Researcher: The target is the putative bacterial N-acetyltransferase YjaB: MIRSYTPNDIETILNIWLNASVKAHNFIAADFWDSQIDNMRNIYIPNSETYIYEIQSKITGFYSLVDNTLAALFVDPEFQGQGIGKQLLEHAKSQRSPLNLTVYKENVSSYQFYLSQGFHLLKEQSDNHTGHIECLMSTNIKNTHPHP

The starting minibinder is: KKLYLNETFAAIFRHILRKTLGPEFRFIDSGPAEDKPRGLKGWWFIFEYKGATYLVIVYSDVTFELYRLDDKSTEEEYEELRSKIEEIVKQFR

In silico complex, binder last:
């Protein structure tokens, strides 16, 4: 179901990333996402820890971590609405504490999803390139535990 | 060629810095930057390396500037670091 990324997965997850990014970000031109494919392939994914959601040998979604940052979480649009994103996120949260991310404020559904999943807004900031507001979010500032 | 400088880029660049520079690297802070006369967007990073503190600014045209923020490094140490940063930045071209 969820497994580690292998290099043979690269073109499939790039297609998922592109399709999902364009769909989720109608306030940003589609050719921006196209222009980033080579960086994703050659730099971002190879320097990330990536996990795959797979159904009967079909890759349906993935997430990527860089240290404590959730740098990517994407589900193939054809498979959205089936709880795959939540399962990927829960797997990511089990791997890192705290877990941090950014999401555009105008991507309301994703922002609300992360709020529902235990993330809190830390601050808003303007994206230098687009002028759109980004939300920096985190699962938590405090450990629930403590000392034995 | 245009490099988008955002929080994802910053996380990746910091990770590559740590991997390349090793245990004597200590990240301090980063944030957006801009060179308005040239219309370049940028991202700045402040870090310690071998006891000295540095500022690197990476720009959207895939160039960079490296500044010493104290006087704790020799010219040779600065040039060695600059060469390593150049190799990192070239990965984004």

Modeller: Every structure and change in binding here is a model's best guess, computed rather than measured.

Researcher: In a binder loop, Tyr4 rests against target Phe32, His129 and Thr130, and Leu3 grazes target Tyr44. Binder Pro32, in the first strand, brushes target Asn128. What happens with asparagine in place of Leu3, isoleucine in place of Tyr4 and glutamine in place of Pro32?

Modeller: Predicted binding deteriorates, so the start remains the running best. The mutant has no reliable placement. Losing the ring that lay against target Phe32 and His129 may matter, but the swaps cannot be separated.

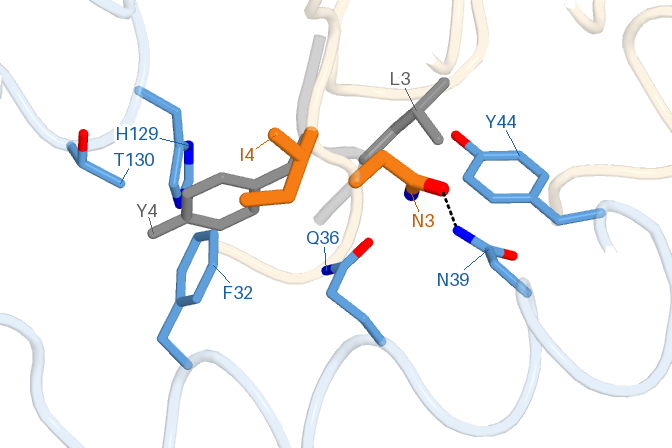
Isoleucine at binder position 4 and asparagine at 3 near target Phe32, Tyr44 and His129, with old side chains gray, new ones orange and target residues blue. Only one of the repeated predictions is pictured each time, with dashes for its possible hydrogen bonds; the text follows the consensus of the predictions, so the two can differ.

Researcher: In the binder's first helix, Glu7 touches target Thr102 and hydrogen-bonds to Gln125, while Phe9 skims target Tyr44. Is alanine in place of Glu7, with leucine in place of Phe9, a downgrade?

Modeller: Yes, a predicted downgrade, with no dependable binding position. Alanine's side chain cannot hydrogen-bond, but either swap could be responsible.

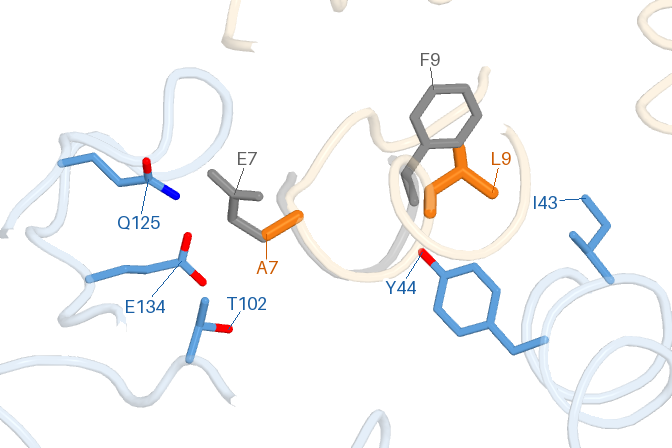
Alanine at binder position 7 and leucine at 9, with target Tyr44, Thr102 and Gln125.

Researcher: Further along that helix, Ile12 sits against target Tyr44 and Val66. What is the net effect of methionine in place of Ile12, again with leucine in place of Phe9?

Modeller: A large predicted loss, and the model cannot place the mutant convincingly. Flexible methionine may fill this hydrophobic site poorly, though the recurring leucine is also suspect.

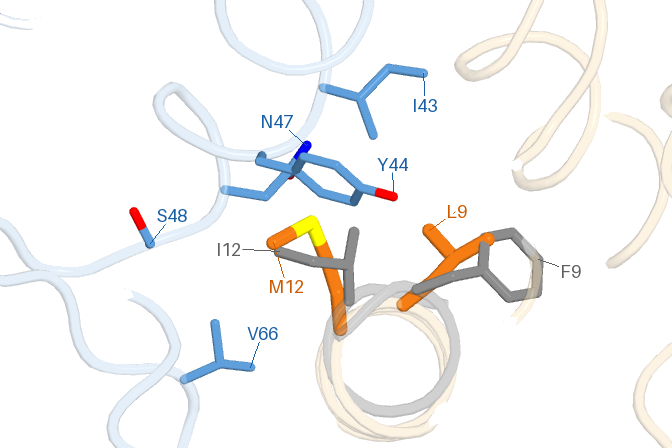
Methionine at binder position 12 and leucine at 9, with target Tyr44 and Val66.

Researcher: Binder Ala33, in the first strand, makes a backbone hydrogen bond to target Asn128. With glycine in place of Ala33, phenylalanine in place of Tyr4 and tyrosine in place of Ile12, is the mutant a poorer binder?

Modeller: No, it is predicted to be far better and becomes the running best. Binder Tyr12 keeps target Tyr44 and Val66, adds Asn47 and Ala71, and hydrogen-bonds to Ser48. Binder Phe4 keeps the old contacts, while Gly33 loses its bond. Tyr12 is the likeliest contributor, since its ring covers a hydrophobic patch and its hydroxyl finds a polar partner.

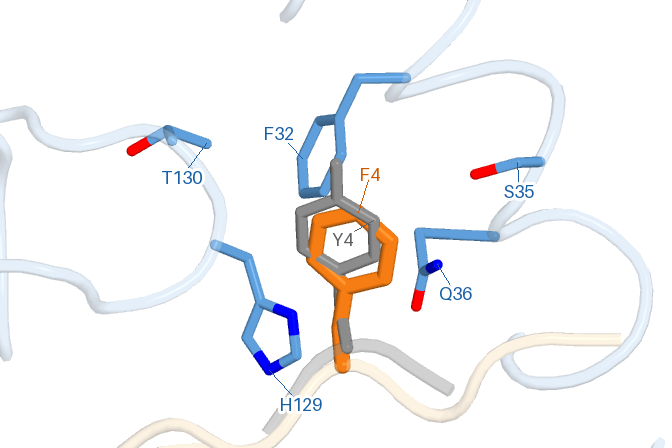
Phenylalanine at binder position 4, with target Phe32, His129 and Thr130.

Researcher: Binder Ala11 touches target Thr69, and Gln91, in the second helix, touches target Ile43. Binder Asn6 only brushes target Glu134. Do arginine in place of Asn6, leucine in place of Phe9, phenylalanine in place of Ala11 and valine in place of Gln91 strengthen binding?

Modeller: No, predicted binding gets much weaker, and no trustworthy arrangement emerges. A ring at position 11 might crowd target Thr69, but four swaps leave the cause open.

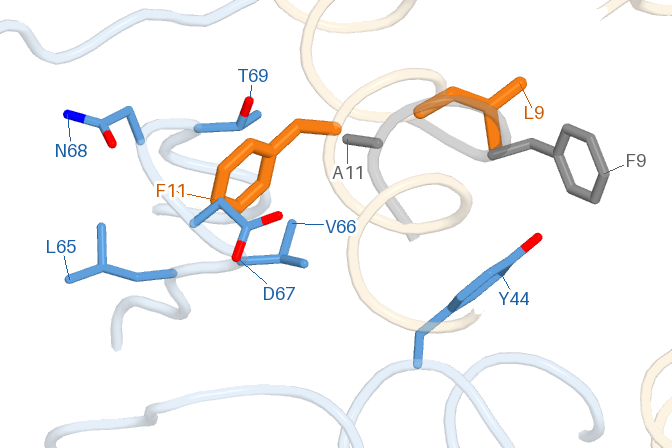
Phenylalanine at binder position 11 and leucine at 9, overlaid on the earlier design's pose near target Tyr44, Val66 and Thr69.

Researcher: Binder Ile16, in the first helix, contacts target Asn47, and Phe92, in the second, contacts target Ile43 and Tyr44. What happens with phenylalanine in place of Ile16 and tryptophan in place of Phe92?

Modeller: Binding probably improves, and both swaps join the running best. Binder Phe16 reaches target Ile43 as well as Asn47, though binder Tyr12 lets go of Asn47. Binder Trp92 keeps both neighbours and adds a hydrogen bond to target Tyr44, which phenylalanine's ring cannot offer. Larger aromatics seem to suit this target helix.

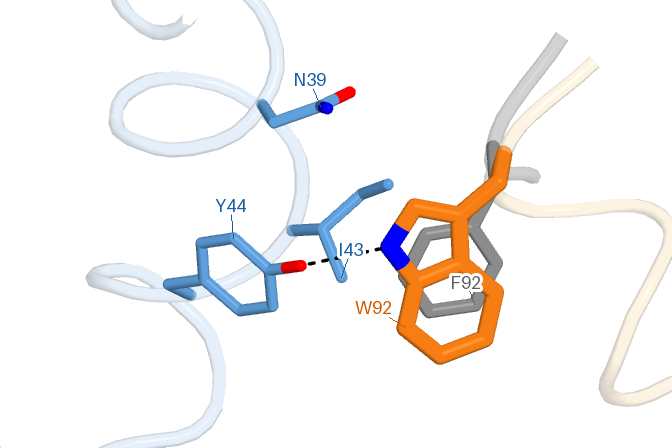
Tryptophan at binder position 92, with target Asn39, Ile43 and Tyr44.

Researcher: Binder Tyr12 spans target Tyr44, Ser48, Val66 and Ala71, and binder Pro32 now leans on target Gln125. Is valine in place of Tyr12, with aspartate in place of Pro32, a downgrade?

Modeller: Yes, a large predicted one. Valine retains target Tyr44 and Val66 but misses Ala71 and the Ser48 bond. The aspartate leaves target Gln125, and binder His15 loses target Val66 and Asp67. Position 12 probably needs tyrosine's reach, although the aspartate may share the blame.

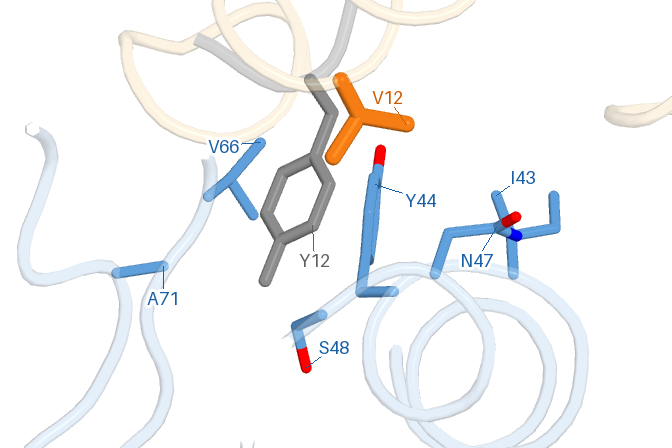
Valine at binder position 12, with target Tyr44, Ser48, Val66 and Ala71.

Researcher: Arg18, in the binder's first helix, forms a salt bridge with target Asp67. Lys41, in its second strand, lies against target Asn128 and His129. What is the net effect of threonine in place of Arg18 and arginine in place of Lys41?

Modeller: No net effect is predicted, so neither is kept. The salt bridge disappears, while binder Arg41 adds a hydrogen bond to the backbone of target Asn128. Either these offset each other or neither matters much.

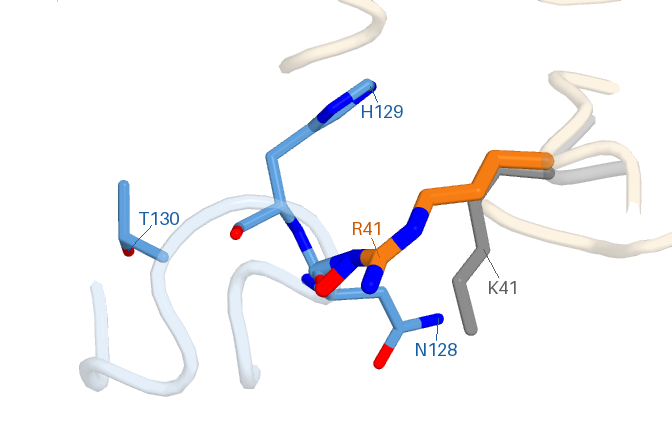
Arginine at binder position 41, with target Asn128, His129 and Thr130.

Researcher: Binder Glu7 still bonds to target Gln125, Thr8 grazes target Ala71 and Thr102, and Phe27, in the first strand, has no lasting contact. With serine in place of Glu7, valine in place of Thr8, arginine in place of Phe9 and leucine in place of Phe27, is this a poorer binder?

Modeller: Yes, it is predicted to be poorer. Yet binder Ser7 bonds to target Gln125 and Glu134, Val8 meets target Ala71, and Arg9 meets target Tyr44. These contacts do not explain the loss. Perhaps the two phenylalanines support the binder's own fold.

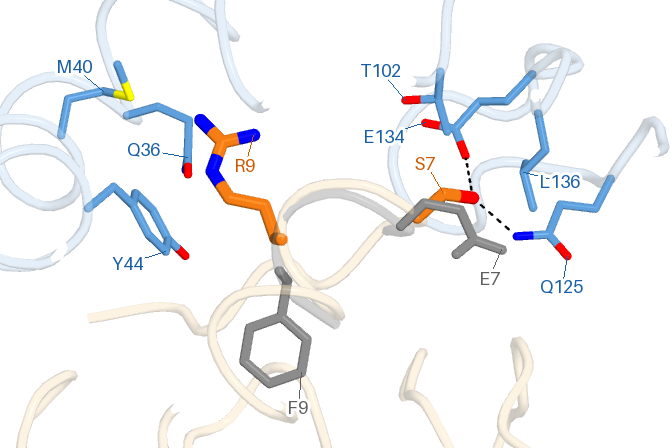
Serine at binder position 7 and arginine at 9, with target Tyr44, Gln125 and Glu134.

Researcher: The backbone of binder Leu5 hydrogen-bonds to target His129, which binder Lys41 also touches. Do histidine in place of Leu5, leucine in place of Phe9, asparagine in place of Arg18 and tyrosine in place of Lys41 strengthen binding?

Modeller: No, predicted binding gets far weaker, and the mutant's position is uncertain. Two swaps could disturb the grip on target His129, but leucine at 9 again confounds the reading.

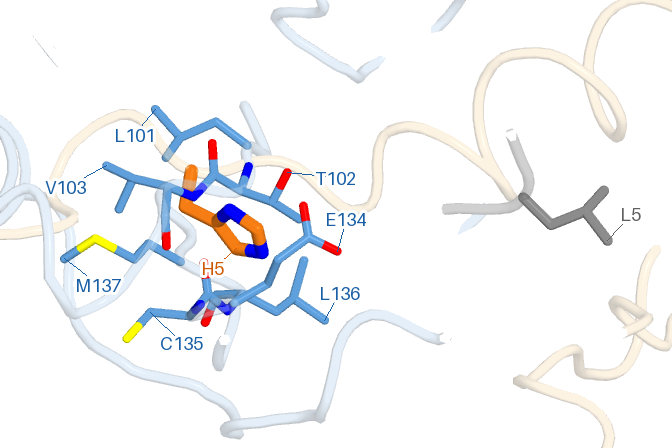
Histidine at binder position 5, overlaid on the earlier design's pose near target Thr102, Glu134 and Leu136.

Researcher: Binder Phe4 nestles among target Phe32, Gln36, Asp127, His129 and Thr130. His15, in the binder's first helix, touches target Val66 and bonds to Asp67. What happens with lysine in place of Phe4, histidine in place of Glu7, valine in place of Ala11 and tyrosine in place of His15?

Modeller: Binding probably deteriorates. Binder Lys4 only skims target Phe32 and Gln36, Tyr15 loses target Asp67, and His7 loses the target Gln125 bond, although Val11 gains target Val66. Lysine is plausibly too slender and polar to replace the ring.

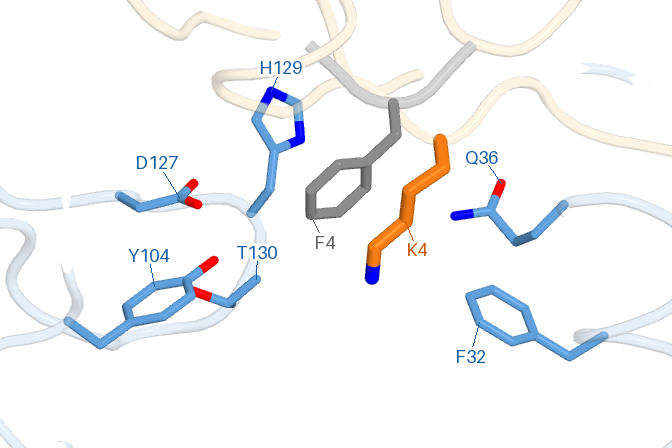
Lysine at binder position 4, with target Phe32, Gln36 and His129.

Researcher: Binder Phe16 covers target Ile43 and Asn47. Binder Arg14 brushes target Thr69, and Trp43, in the second strand, brushes target Gln125 and Asn128. Is the mutant with tyrosine in place of both Arg14 and His15, leucine in place of Phe16 and phenylalanine in place of Trp43 a downgrade?

Modeller: Yes, a severe predicted downgrade, without a credible placement. Altering three consecutive residues may spoil the helix's fit against target Ile43, Asn47 and Asp67.

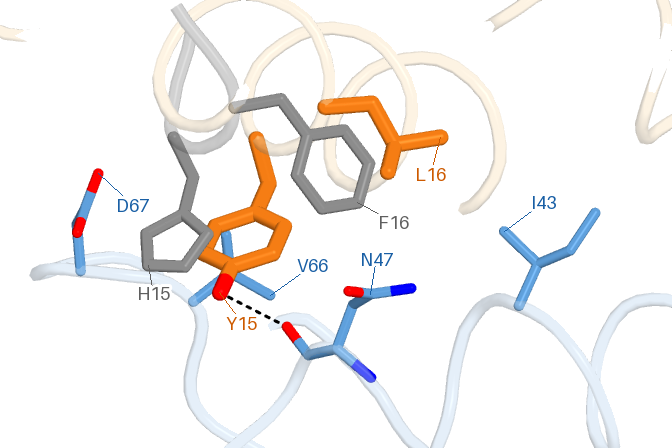
Tyrosine at binder position 15 and leucine at 16, with target Ile43, Asn47, Val66 and Asp67.

Researcher: Binder Phe4 sits by target Phe32 and His129, and Gln91 by target Ile43. What is the net effect of tyrosine in place of Phe4 and methionine in place of Gln91?

Modeller: Essentially none is predicted, and the running best stands. Binder Tyr4 adds hydrogen bonds to target Tyr104 and Asp127 but loses Thr130, while Met91 keeps target Ile43. The ring seems to matter more than the hydroxyl, whose bonds may only repay the cost of shedding water.

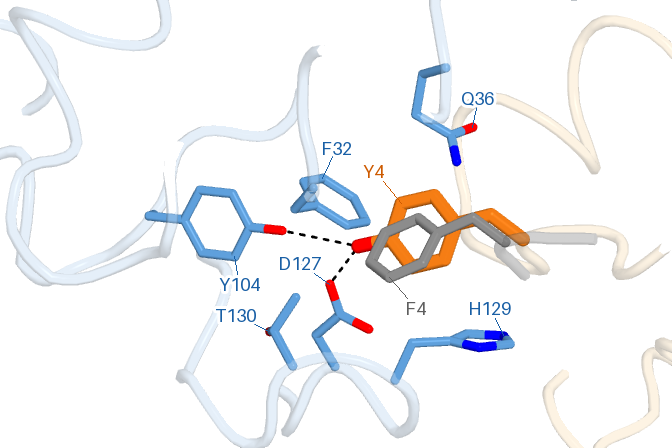
Tyrosine at binder position 4, with target Phe32, Tyr104, Asp127 and His129.

Researcher: Binder Phe16 and Gln91 share target Ile43, and Arg18 pairs with target Asp67. With leucine in place of Phe16, methionine in place of Arg18 and tyrosine in place of Gln91, is the mutant a poorer binder?

Modeller: Yes, by prediction. Binder Leu16 loses target Ile43 and hardly reaches Asn47, Met18 forfeits the salt bridge, and Tyr91 keeps its contact. Since the bridge was lost earlier without net cost, the smaller residue at 16 is the stronger suspect.

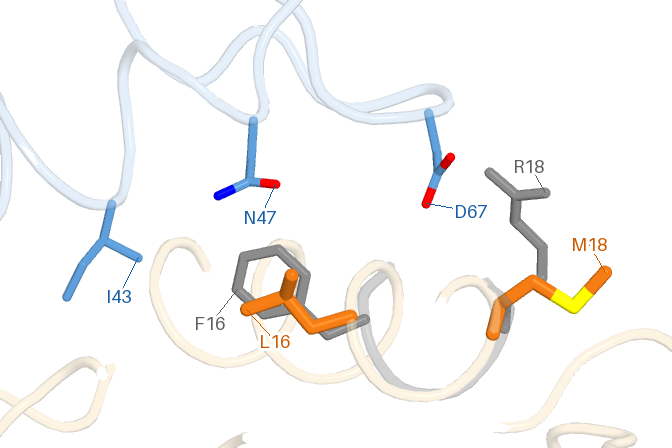
Leucine at binder position 16 and methionine at 18, with target Ile43, Asn47 and Asp67.

Researcher: Binder Leu3 and Leu5 both make backbone hydrogen bonds to target His129. Do tyrosine in place of Leu3, isoleucine in place of Leu5 and leucine in place of Phe9 strengthen binding?

Modeller: No, predicted binding weakens sharply. Both bonds vanish and binder Phe4 loses target Phe32, though binder Leu9 meets target Tyr44. The new side chains may reshape the loop, which would explain the loss of backbone bonds.

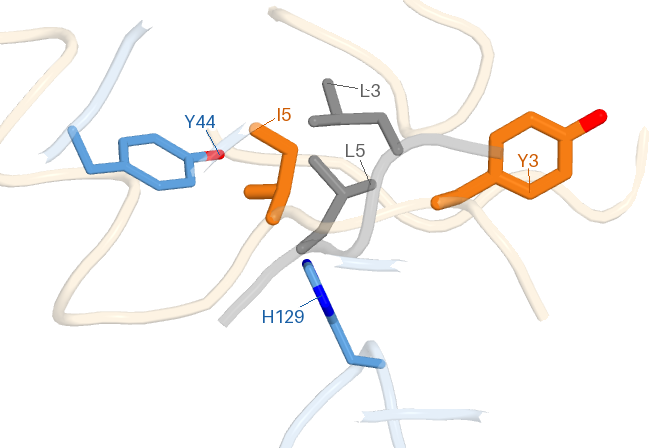
Tyrosine at binder position 3 and isoleucine at 5, with target Tyr44 and His129.

Researcher: Binder Glu7 contacts target Thr102 and Gln125, and Lys41 contacts target Asn128 and His129. Binder Leu69, in a loop, and Leu81, in the second helix, make no lasting contact. What happens with glycine in place of Glu7, asparagine in place of Lys41, glutamate in place of Leu69 and alanine in place of Leu81?

Modeller: Binding probably improves, and all four are kept. Binder Gly7 trades the old contacts for a backbone hydrogen bond to target Glu134. Binder Asn41 adds a bond to target His129, and Trp43 settles against target Gln125. Glycine may allow a closer approach while removing a negative charge near target Glu134, but no swap is isolated.

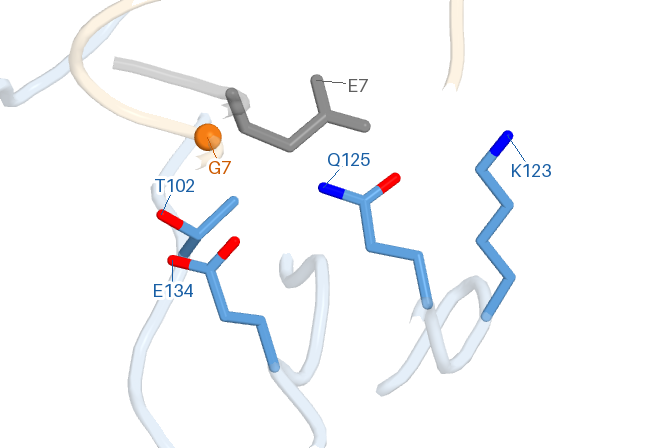
Glycine at binder position 7, with target Thr102, Gln125 and Glu134.

Researcher: Which design comes out best overall?

Modeller: That last mutant, which has a confidently modelled interface and is predicted to bind far better than the start: KKLFLNGTFAAYFRHFLRKTLGPEFRFIDSGPGEDKPRGLNGWWFIFEYKGATYLVIVYSDVTFELYREDDKSTEEEYEEARSKIEEIVKQWR

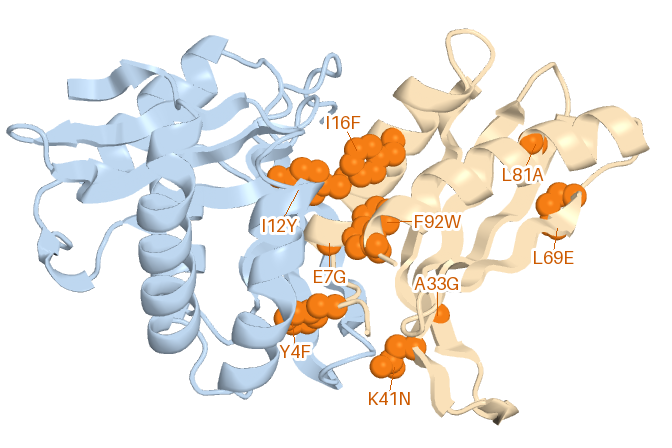
The final complex, with the target pale blue, the binder pale orange and side chains that differ from the start as orange spheres.

Researcher: What does this target want from a binder?

Modeller: The predictions favor aromatic side chains on two patches. On one, binder Tyr12, Phe16 and Trp92 cover target Ile43, Tyr44, Asn47 and Val66, with Tyr12 bonding to target Ser48 and Trp92 to target Tyr44. On the other, phenylalanine or tyrosine at binder position 4 lies against target Phe32 and His129. Around these, they favor binder His15 by target Asp67, Asn41 by target His129, Gly7 by target Glu134, and a small residue at 11.

They disfavor aliphatic replacements for the rings at 4, 12 and 16, lysine at 4, tyrosine at 15, and disturbing the leucines at 3 and 5. Every mutant replacing binder Phe9 also fares worse, despite its slight contact with the target. Because swaps always come in groups, each of these preferences is an inference.